Nanobody mutations against a Cytophagales UPF0102 protein

The target is UPF0102 protein DCE41_20520: MGDQQKTGNQGEVLAQTFLERKGYTLEAKNYRYGKGEIDLVMRAADGWLVFVEVKARKNDFYGNPEQFVSRNQIRQIQKAAEGYLENNGWTPKIRFDIVAILLTNPPQLEHLEDAF

The starting nanobody and first baseline, numbered sequentially like the target: QVQLVETGGGLVQTGGSLRLSCKASGRTSSILRMGWFRQAPGKERDFVAKIRWDGGYITYADSVKGRFTISRDNASNMVYLLMNNLKPEDTAVYYCAALVSRFAASYLASDWDYWGQGTQVTVSS

A model of the two together, with the target as the first chain:
Amino acid sequence: MGDQQKTGNQGEVLAQTFLERKGYTLEAKNYRYGKGEIDLVMRAADGWLVFVEVKARKNDFYGNPEQFVSRNQIRQIQKAAEGYLENNGWTPKIRFDIVAILLTNPPQLEHLEDAF
Amino acid sequence: QVQLVETGGGLVQTGGSLRLSCKASGRTSSILRMGWFRQAPGKERDFVAKIRWDGGYITYADSVKGRFTISRDNASNMVYLLMNNLKPEDTAVYYCAALVSRFAASYLASDWDYWGQGTQVTVSS
Repeated sequence: MGDQQKTGNQGEVLAQTFLERKGYTLEAKNYRYGKGEIDLVMRAADGWLVFVEVKARKNDFYGNPEQFVSRNQIRQIQKAAEGYLENNGWTPKIRFDIVAILLTNPPQLEHLEDAF
Repeated sequence: QVQLVETGGGLVQTGGSLRLSCKASGRTSSILRMGWFRQAPGKERDFVAKIRWDGGYITYADSVKGRFTISRDNASNMVYLLMNNLKPEDTAVYYCAALVSRFAASYLASDWDYWGQGTQVTVSS
């Protein structure tokens, strides 16, 4: 298993655990639709459906959303979210979040709500 | 369909504070997000802050976190940007913007639907 895949898997577990402690529940993990993939699909405590992109790195990390996701990646995530809504029930209360993780000891997490 | 008018710009000294206001009118029920962008001379419009109209979720650019506060008054259709501890690099024309599209890259100016005319903020040494 390569360092990138291992780092990504570790990050997704950390992000899920972090969000669950905030009262979120997991609906789907690594959801794929067409060319898009959503790392986590979560339901927030207030009922909002949250599509989460997880970014984990071992080094310095900037918090601006454009530094985590490209426009092309955003469009692919949004297309996958449309697929999710078609297959699992339409709701107007959706948002796209980023969970950025610096893999230090202990890890440092930043949750960017409605990031894109 | 949506009109935006900014007020509150001006000249302020380094370390000072300024509060921008944006009044939305027209078909305001269609608005999903309101935001502030800024354009320094010779540069593109850069994201500053946004607030989700429903739910109130807020995002800031890293360069303004801890210094700027976005807020909304739903009853008056107003959005505010309180700017504290201003620096010369904050000098720019500040634009209020509204986003009605559900699937947009909300940190990219090119994806926002309606724009105000802008208000100049100048921070002197």

All structures and binding outcomes here are computed, not measured.

1. Problem: Nanobody Asp54 (CDR2) touches target Trp48, while Tyr107 (CDR3) contacts target Pro65, Glu66, Val69, Ile74 and Phe116. What do Asp54Ala and Tyr107Phe do? Solution: Predicted binding is about unchanged, so the baseline stays. The pose shifts, Ala54 loses contact, and Phe107 settles against target Leu112, Glu113 and Ala115, perhaps offsetting the losses.

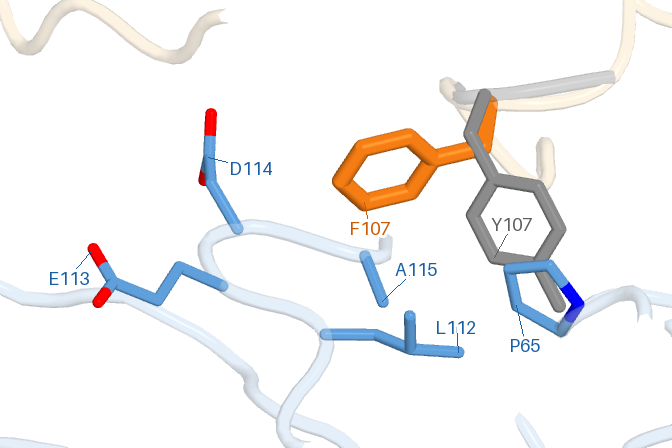
Tyr107Phe near target Leu112, Glu113 and Ala115, with old side chains gray, new ones orange and target residues blue. Only one of the repeated predictions is pictured each time, with dashes for its possible hydrogen bonds; some don't hold up in repeat predictions, and the text doesn't count them.

2. Problem: Arg33 (CDR1) forms a salt bridge with target Asp114. Tyr57 (CDR2) lies against target Trp48, Arg95, Glu113 and Asp114, hydrogen-bonding to Asp46 and Arg95. How do Arg33Gln and Tyr57Met fare? Solution: Predicted affinity falls sharply, and no reliable pose emerges. Losing the charge, the ring or both may be responsible.

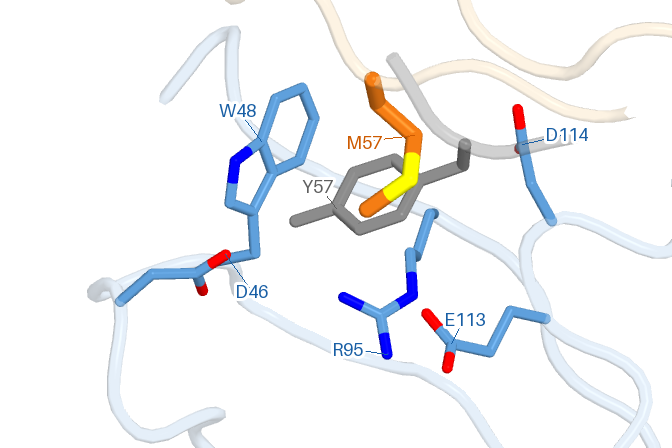
Tyr57Met near target Trp48 and Arg95.

3. Problem: Phe103 (CDR3) contacts target Arg75, Gln78, Glu82, Ile94 and Phe96. What follows from Phe103Tyr with Tyr57Arg, which replaces the ring on target Trp48? Solution: This candidate is a better predicted binder and becomes the baseline. In a shifted pose, Arg57 pairs with target Asp46 and Glu113, despite Arg95's like charge nearby. Tyr103 rests on the target helix at Ile74, Arg75 and Gln78. Nanobody Ser106 gains hydrogen bonds to the target's Asp114–Ala115 backbone, which may contribute.

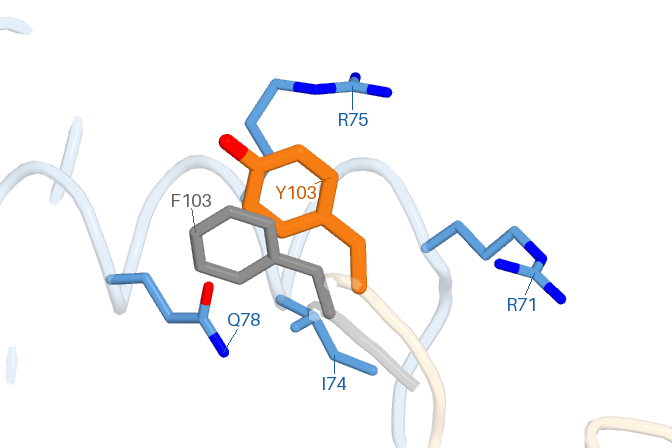
Phe103Tyr near target Arg71, Ile74, Arg75 and Gln78.

4. Problem: Arg33, Lys50 and Arg52 (the last two in CDR2) converge on target Asp114, and Leu108 (CDR3) touches target Glu66. What about Arg33His, Lys50Arg, Arg52Lys and Leu108His? Solution: Predicted binding is far weaker, with no dependable pose. Positions 50 and 52 stay positive, so geometry may matter, though either histidine could be responsible instead.

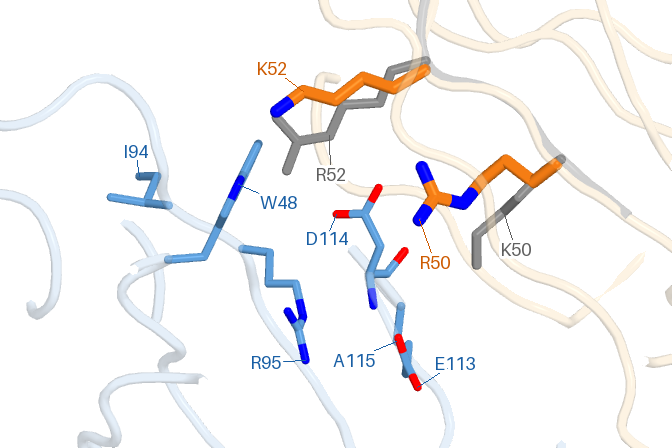
Arg52Lys and Lys50Arg near target Ile94 and Asp114.

5. Problem: Arg57 pairs with target Asp46 and Glu113, Ser106 bonds to the target's Asp114–Ala115 backbone, and Tyr107 contacts target Glu66, Ile98, Leu112 and Ala115. Do Arg57Ile, Ser106Asp and Tyr107Pro help or hurt? Solution: They are expected to hurt greatly, and the placement is uncertain. Aspartate might repel target Asp114, while proline could distort CDR3.

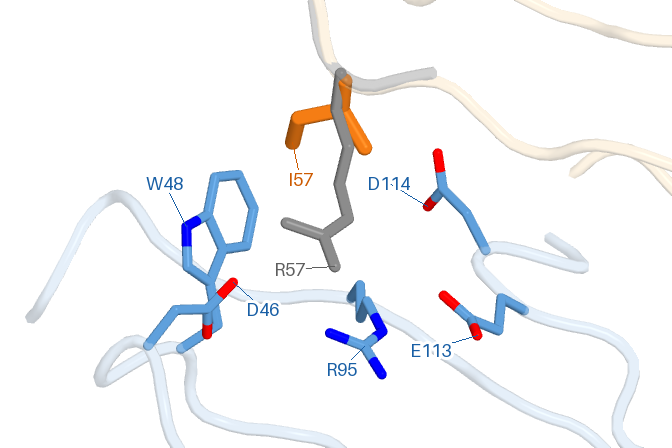
Arg57Ile near target Asp46, Arg95 and Glu113.

6. Problem: Arg57 has its salt bridges, Tyr103 lies on the target helix, and Asp111 (CDR3) only grazes target Arg71. What do Arg57Tyr, Tyr103Phe and Asp111Gly do? Solution: Predicted affinity rises, giving a new baseline. Tyr57 hydrogen-bonds to target Arg95 and Glu113, and Phe103 stays on the helix. Only Asp111Gly now differs from the start, so it accounts for the gain over that design. Gly111 makes no lasting contact, so its benefit may be indirect.

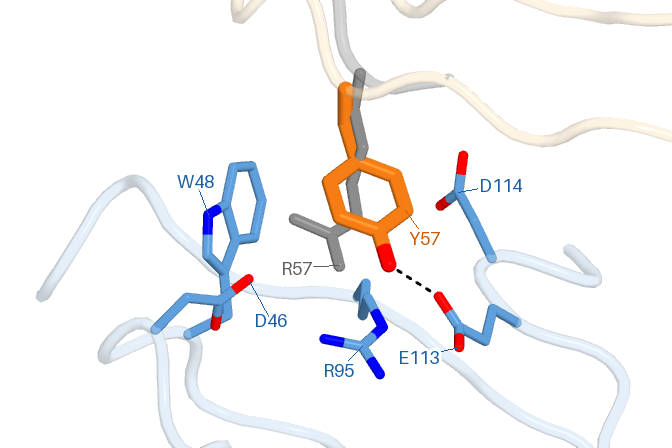
Arg57Tyr near target Trp48, Arg95 and Glu113.

7. Problem: Tyr57 covers target Trp48 and Arg95, Phe103 spans target Arg71, Ile74, Arg75 and Gln78, and Ala104 brushes target Ile74, Ala115 and Phe116. How do Tyr57Val, Phe103Val and Ala104Met compare? Solution: The candidate is a much poorer predicted binder. Val57 loses the hydrogen bonds, Val103 reaches only target Arg75, and Met104 meets target Arg71. Valine is probably too short to replace these rings.

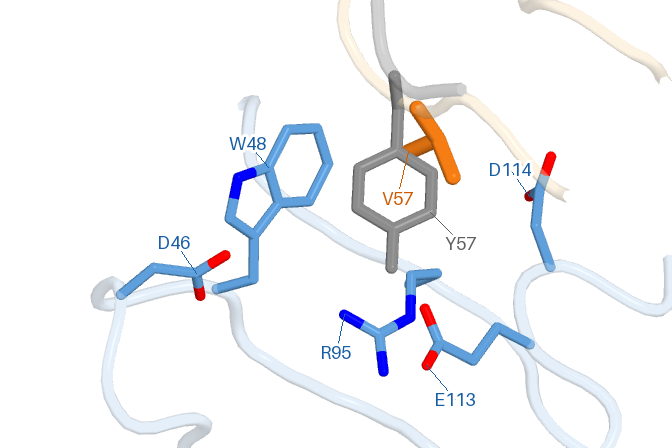
Tyr57Val near target Trp48, Arg95 and Glu113.

8. Problem: Arg52 touches target Asp114 and hydrogen-bonds to the backbone of target Ile94, while Ser106 bonds to target Asp114 and Ala115. What happens with Arg52Phe and Ser106Thr? Solution: Predicted affinity drops steeply, without a credible pose. Phenylalanine cannot donate arginine's hydrogen bond, and threonine's branch may crowd the target backbone.

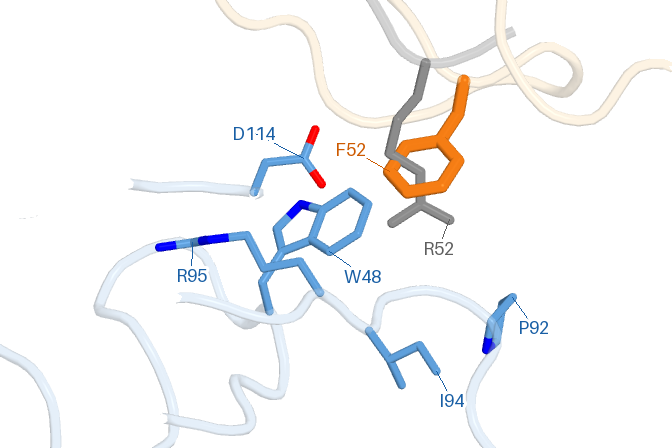
Arg52Phe near target Ile94 and Asp114.

9. Problem: Met34 and Ser101 make no lasting contact, Arg102's backbone bonds to target Gln78, and Leu108 touches target Glu66. What do Met34Ile, Ser101Thr, Arg102Gly and Leu108Val produce? Solution: They are predicted to weaken binding greatly. The pose shifts, with Thr101 and Gly102 meeting target Pro92, Val108 grazing target Arg71, and Ile34 still out of contact. Nanobody Arg52 loses target Ile94 and Asp114, a plausible cost.

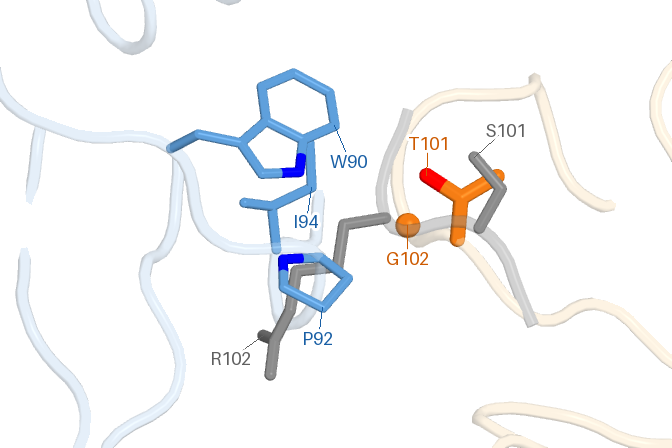
Arg102Gly and Ser101Thr near target Pro92.

10. Problem: Tyr57 bonds to target Arg95 and Glu113, Phe103 spans the target helix, and Tyr107 rests on target Leu112 and Ala115. What about Tyr57His, Phe103Leu and Tyr107Ile? Solution: Predicted binding is weaker. Ile107 keeps its partners, but His57 loses target Asp114 and the Arg95 hydrogen bond, and Leu103 loses target Ile74 and Gln78. The smaller side chains seem to cover too little.

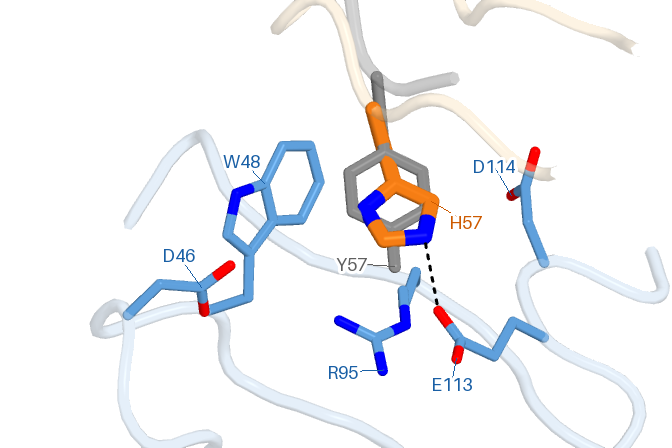
Tyr57His near target Trp48, Arg95 and Glu113.

11. Problem: Arg33 pairs with target Asp114 and bonds to the backbone of target Phe116, while Leu108 touches target Glu66. How do Arg33Asn and Leu108Asn fare? Solution: Predicted affinity falls a long way. Asn108 meets target Pro65, and the short, neutral Asn33 hardly reaches Asp114. The missing salt bridge is a likely cause.

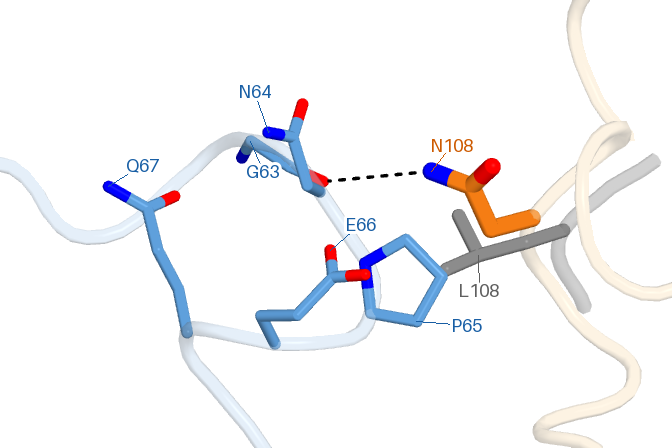
Leu108Asn near target Pro65 and Glu66.

12. Problem: Ile58 makes no lasting contact, Phe103 spans the target helix, Ala105 brushes target Ile74 and Ala115, and Ser106 bonds to target Asp114 and Ala115. What do Ile58Thr, Phe103Tyr, Ala105Ser and Ser106Asn do? Solution: Predicted binding is stronger, and this becomes the baseline. Thr58 stays clear, and Tyr103 keeps the helix contacts. Ser105 adds a hydrogen bond to the backbone of target Val69, while Asn106 bonds to Asp114 and Ala115 and nestles against the latter. Nanobody Tyr107 and Leu108 gain target Gln67 and Phe68, respectively. CDR3 may fit more snugly, though no single mutation can be credited.

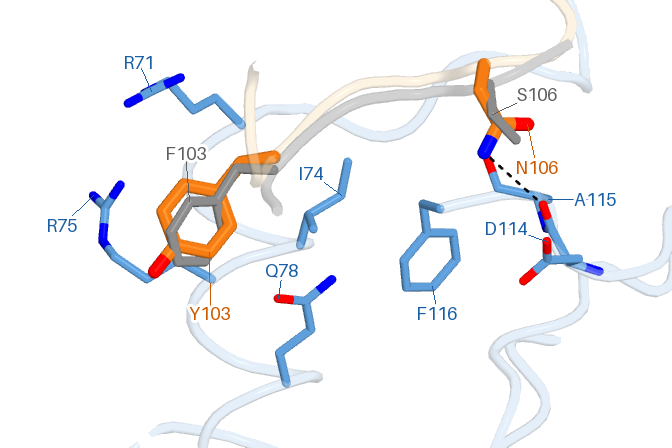
Phe103Tyr and Ser106Asn near target Arg75, Gln78, Asp114 and Ala115.

13. Problem: Lys50 and Arg52 form salt bridges with target Asp114, and Ser105 bonds to target Val69. What follows from Lys50Tyr, Arg52Ile and Ser105Phe? Solution: This is a far poorer predicted binder, with no trustworthy pose. Asp114 loses charge partners, and phenylalanine may be too bulky at 105.

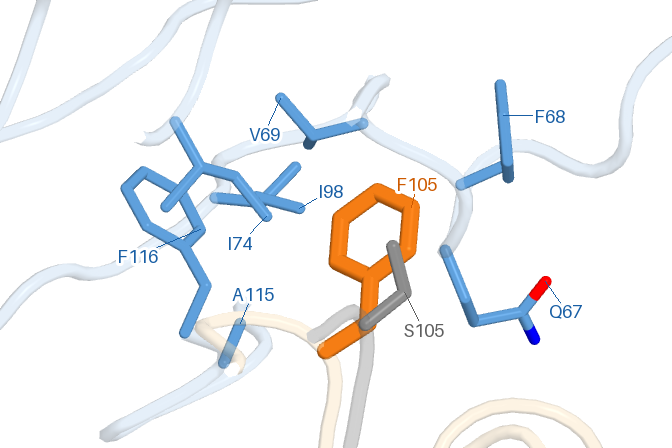
Ser105Phe near target Val69 and Ile74.

14. Problem: Tyr57 covers target Trp48 and Arg95, Tyr103 spans the target helix, Ser105 bonds to target Val69, and Tyr107 contacts target Gln67, Leu112, Glu113 and Ala115. What about Tyr57Asn, Tyr103Trp, Ser105Gly and Tyr107Asn? Solution: Predicted affinity plunges, and the pose is unresolved. The asparagines offer less packing surface and tryptophan may be oversized, but these effects cannot be separated.

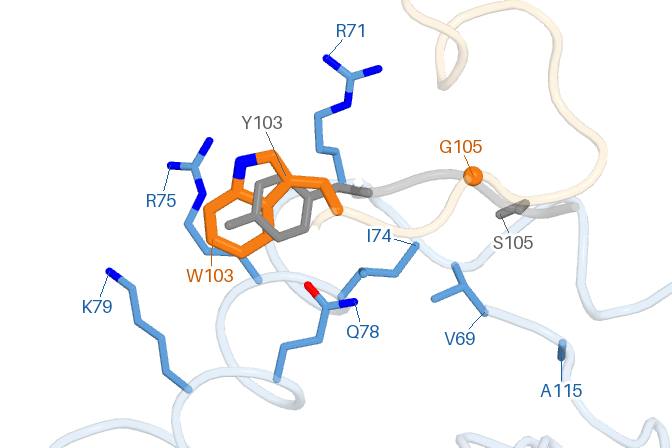
Tyr103Trp and Ser105Gly near target Val69, Arg71 and Arg75.

15. Problem: Arg52 holds target Ile94 and Asp114, Tyr57 covers target Trp48 and Arg95, Ala104 brushes target Ile74, Ala115 and Phe116, and Ser105 bonds to target Val69. Do Arg52Leu, Tyr57His, Ala104Ile and Ser105Gly help or hurt? Solution: They are expected to hurt. In a shifted pose, Ile104 packs widely, including on target Val69, Ile98 and Phe116, and His57 still bonds to target Glu113. However, Leu52 and Gly105 lose their predecessors' polar bonds, and nanobody Tyr103 leaves target Ile74, Arg75 and Gln78. These losses apparently outweigh the new packing.

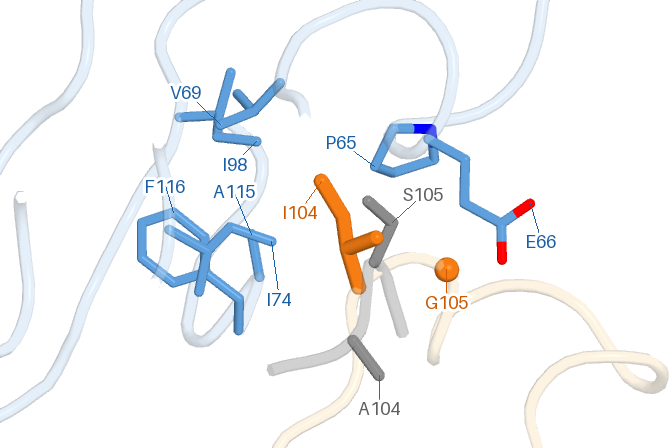
Ala104Ile and Ser105Gly near target Val69, Ile74 and Phe116.

16. Problem: Arg33 pairs with target Asp114, and Tyr103 lies against target Arg71, Ile74, Arg75 and Gln78. What do Arg33Gly and Tyr103Arg do? Solution: They are predicted to weaken binding severely. Gly33 loses contact, Arg103 only skims the helix, and nanobody Ser105 loses its bond to target Val69. Besides the missing salt bridge, the helix's arginines may repel Arg103.

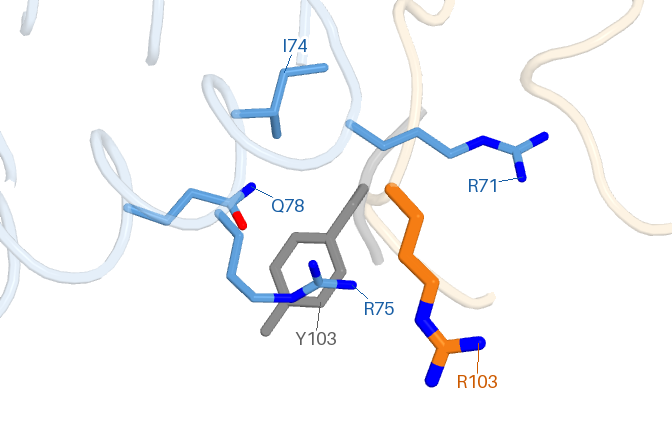
Tyr103Arg near target Arg71 and Arg75.

17. Problem: Tyr57 covers target Trp48, Arg95 and Asp114, and Leu108 lies on the target loop at Pro65, Gln67 and Phe68. How do Tyr57Ser and Leu108Gly compare? Solution: Predicted binding is much weaker, with no convincing pose. Both mutations remove bulk, probably leaving these surfaces uncovered.

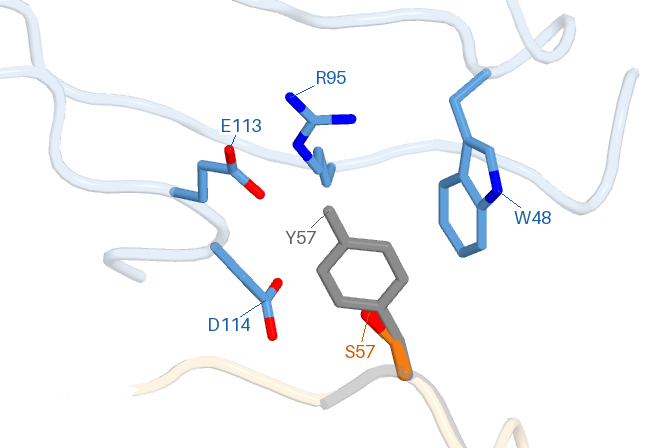
Tyr57Ser near target Trp48 and Arg95.

18. Problem: Arg52 pairs with target Asp114, and Tyr57 hydrogen-bonds to target Glu113. What happens with Arg52Gln and Tyr57Val? Solution: Predicted affinity falls heavily, and the placement is unreliable. Glutamine lacks the charge and valine the reach and hydroxyl, which may together undo CDR2's hold.

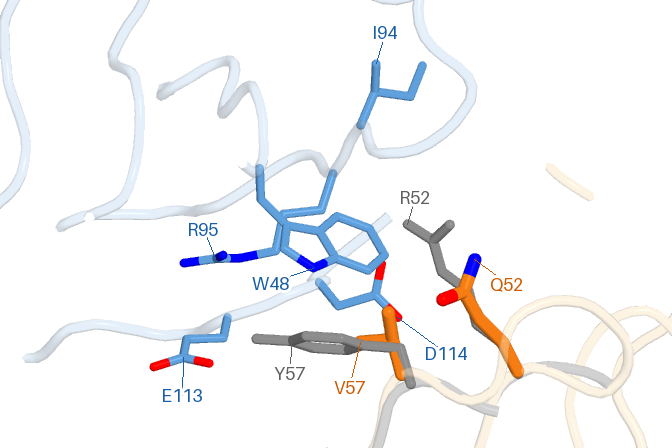
Tyr57Val and Arg52Gln near target Glu113 and Asp114.

Candidate 12 is the best overall, a far better predicted binder than the start, with a confidently modelled interface. It carries Ile58Thr, Phe103Tyr, Ala105Ser, Ser106Asn and Asp111Gly: QVQLVETGGGLVQTGGSLRLSCKASGRTSSILRMGWFRQAPGKERDFVAKIRWDGGYTTYADSVKGRFTISRDNASNMVYLLMNNLKPEDTAVYYCAALVSRYASNYLASGWDYWGQGTQVTVSS

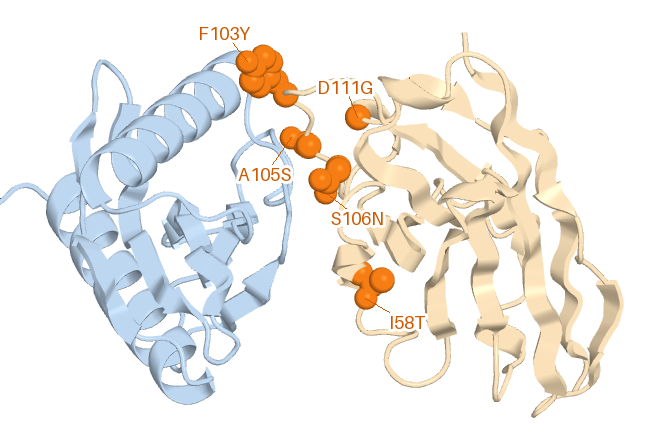
The final complex, with the target pale blue, the nanobody pale orange and side chains that differ from the start as orange spheres.

The predictions favor nanobody Arg33, Lys50 and Arg52 clustered around target Asp114. At 57 they favor a long side chain, tyrosine or arginine, that covers target Trp48 and Arg95 and bonds to Glu113. In CDR3 they favor tyrosine or phenylalanine at 103 against the target helix, Ser105 and Asn106 bonding to the target backbone, an aromatic ring at 107 by target Leu112 and Ala115, Leu108 on the target's Pro65–Phe68 loop, and glycine over aspartate at 111.

They disfavor disturbing the positive cluster, shrinking positions 57, 103 or 108, and placing arginine against the target's positively charged helix. Because the mutations come in groups, most of these preferences are inferences from combinations.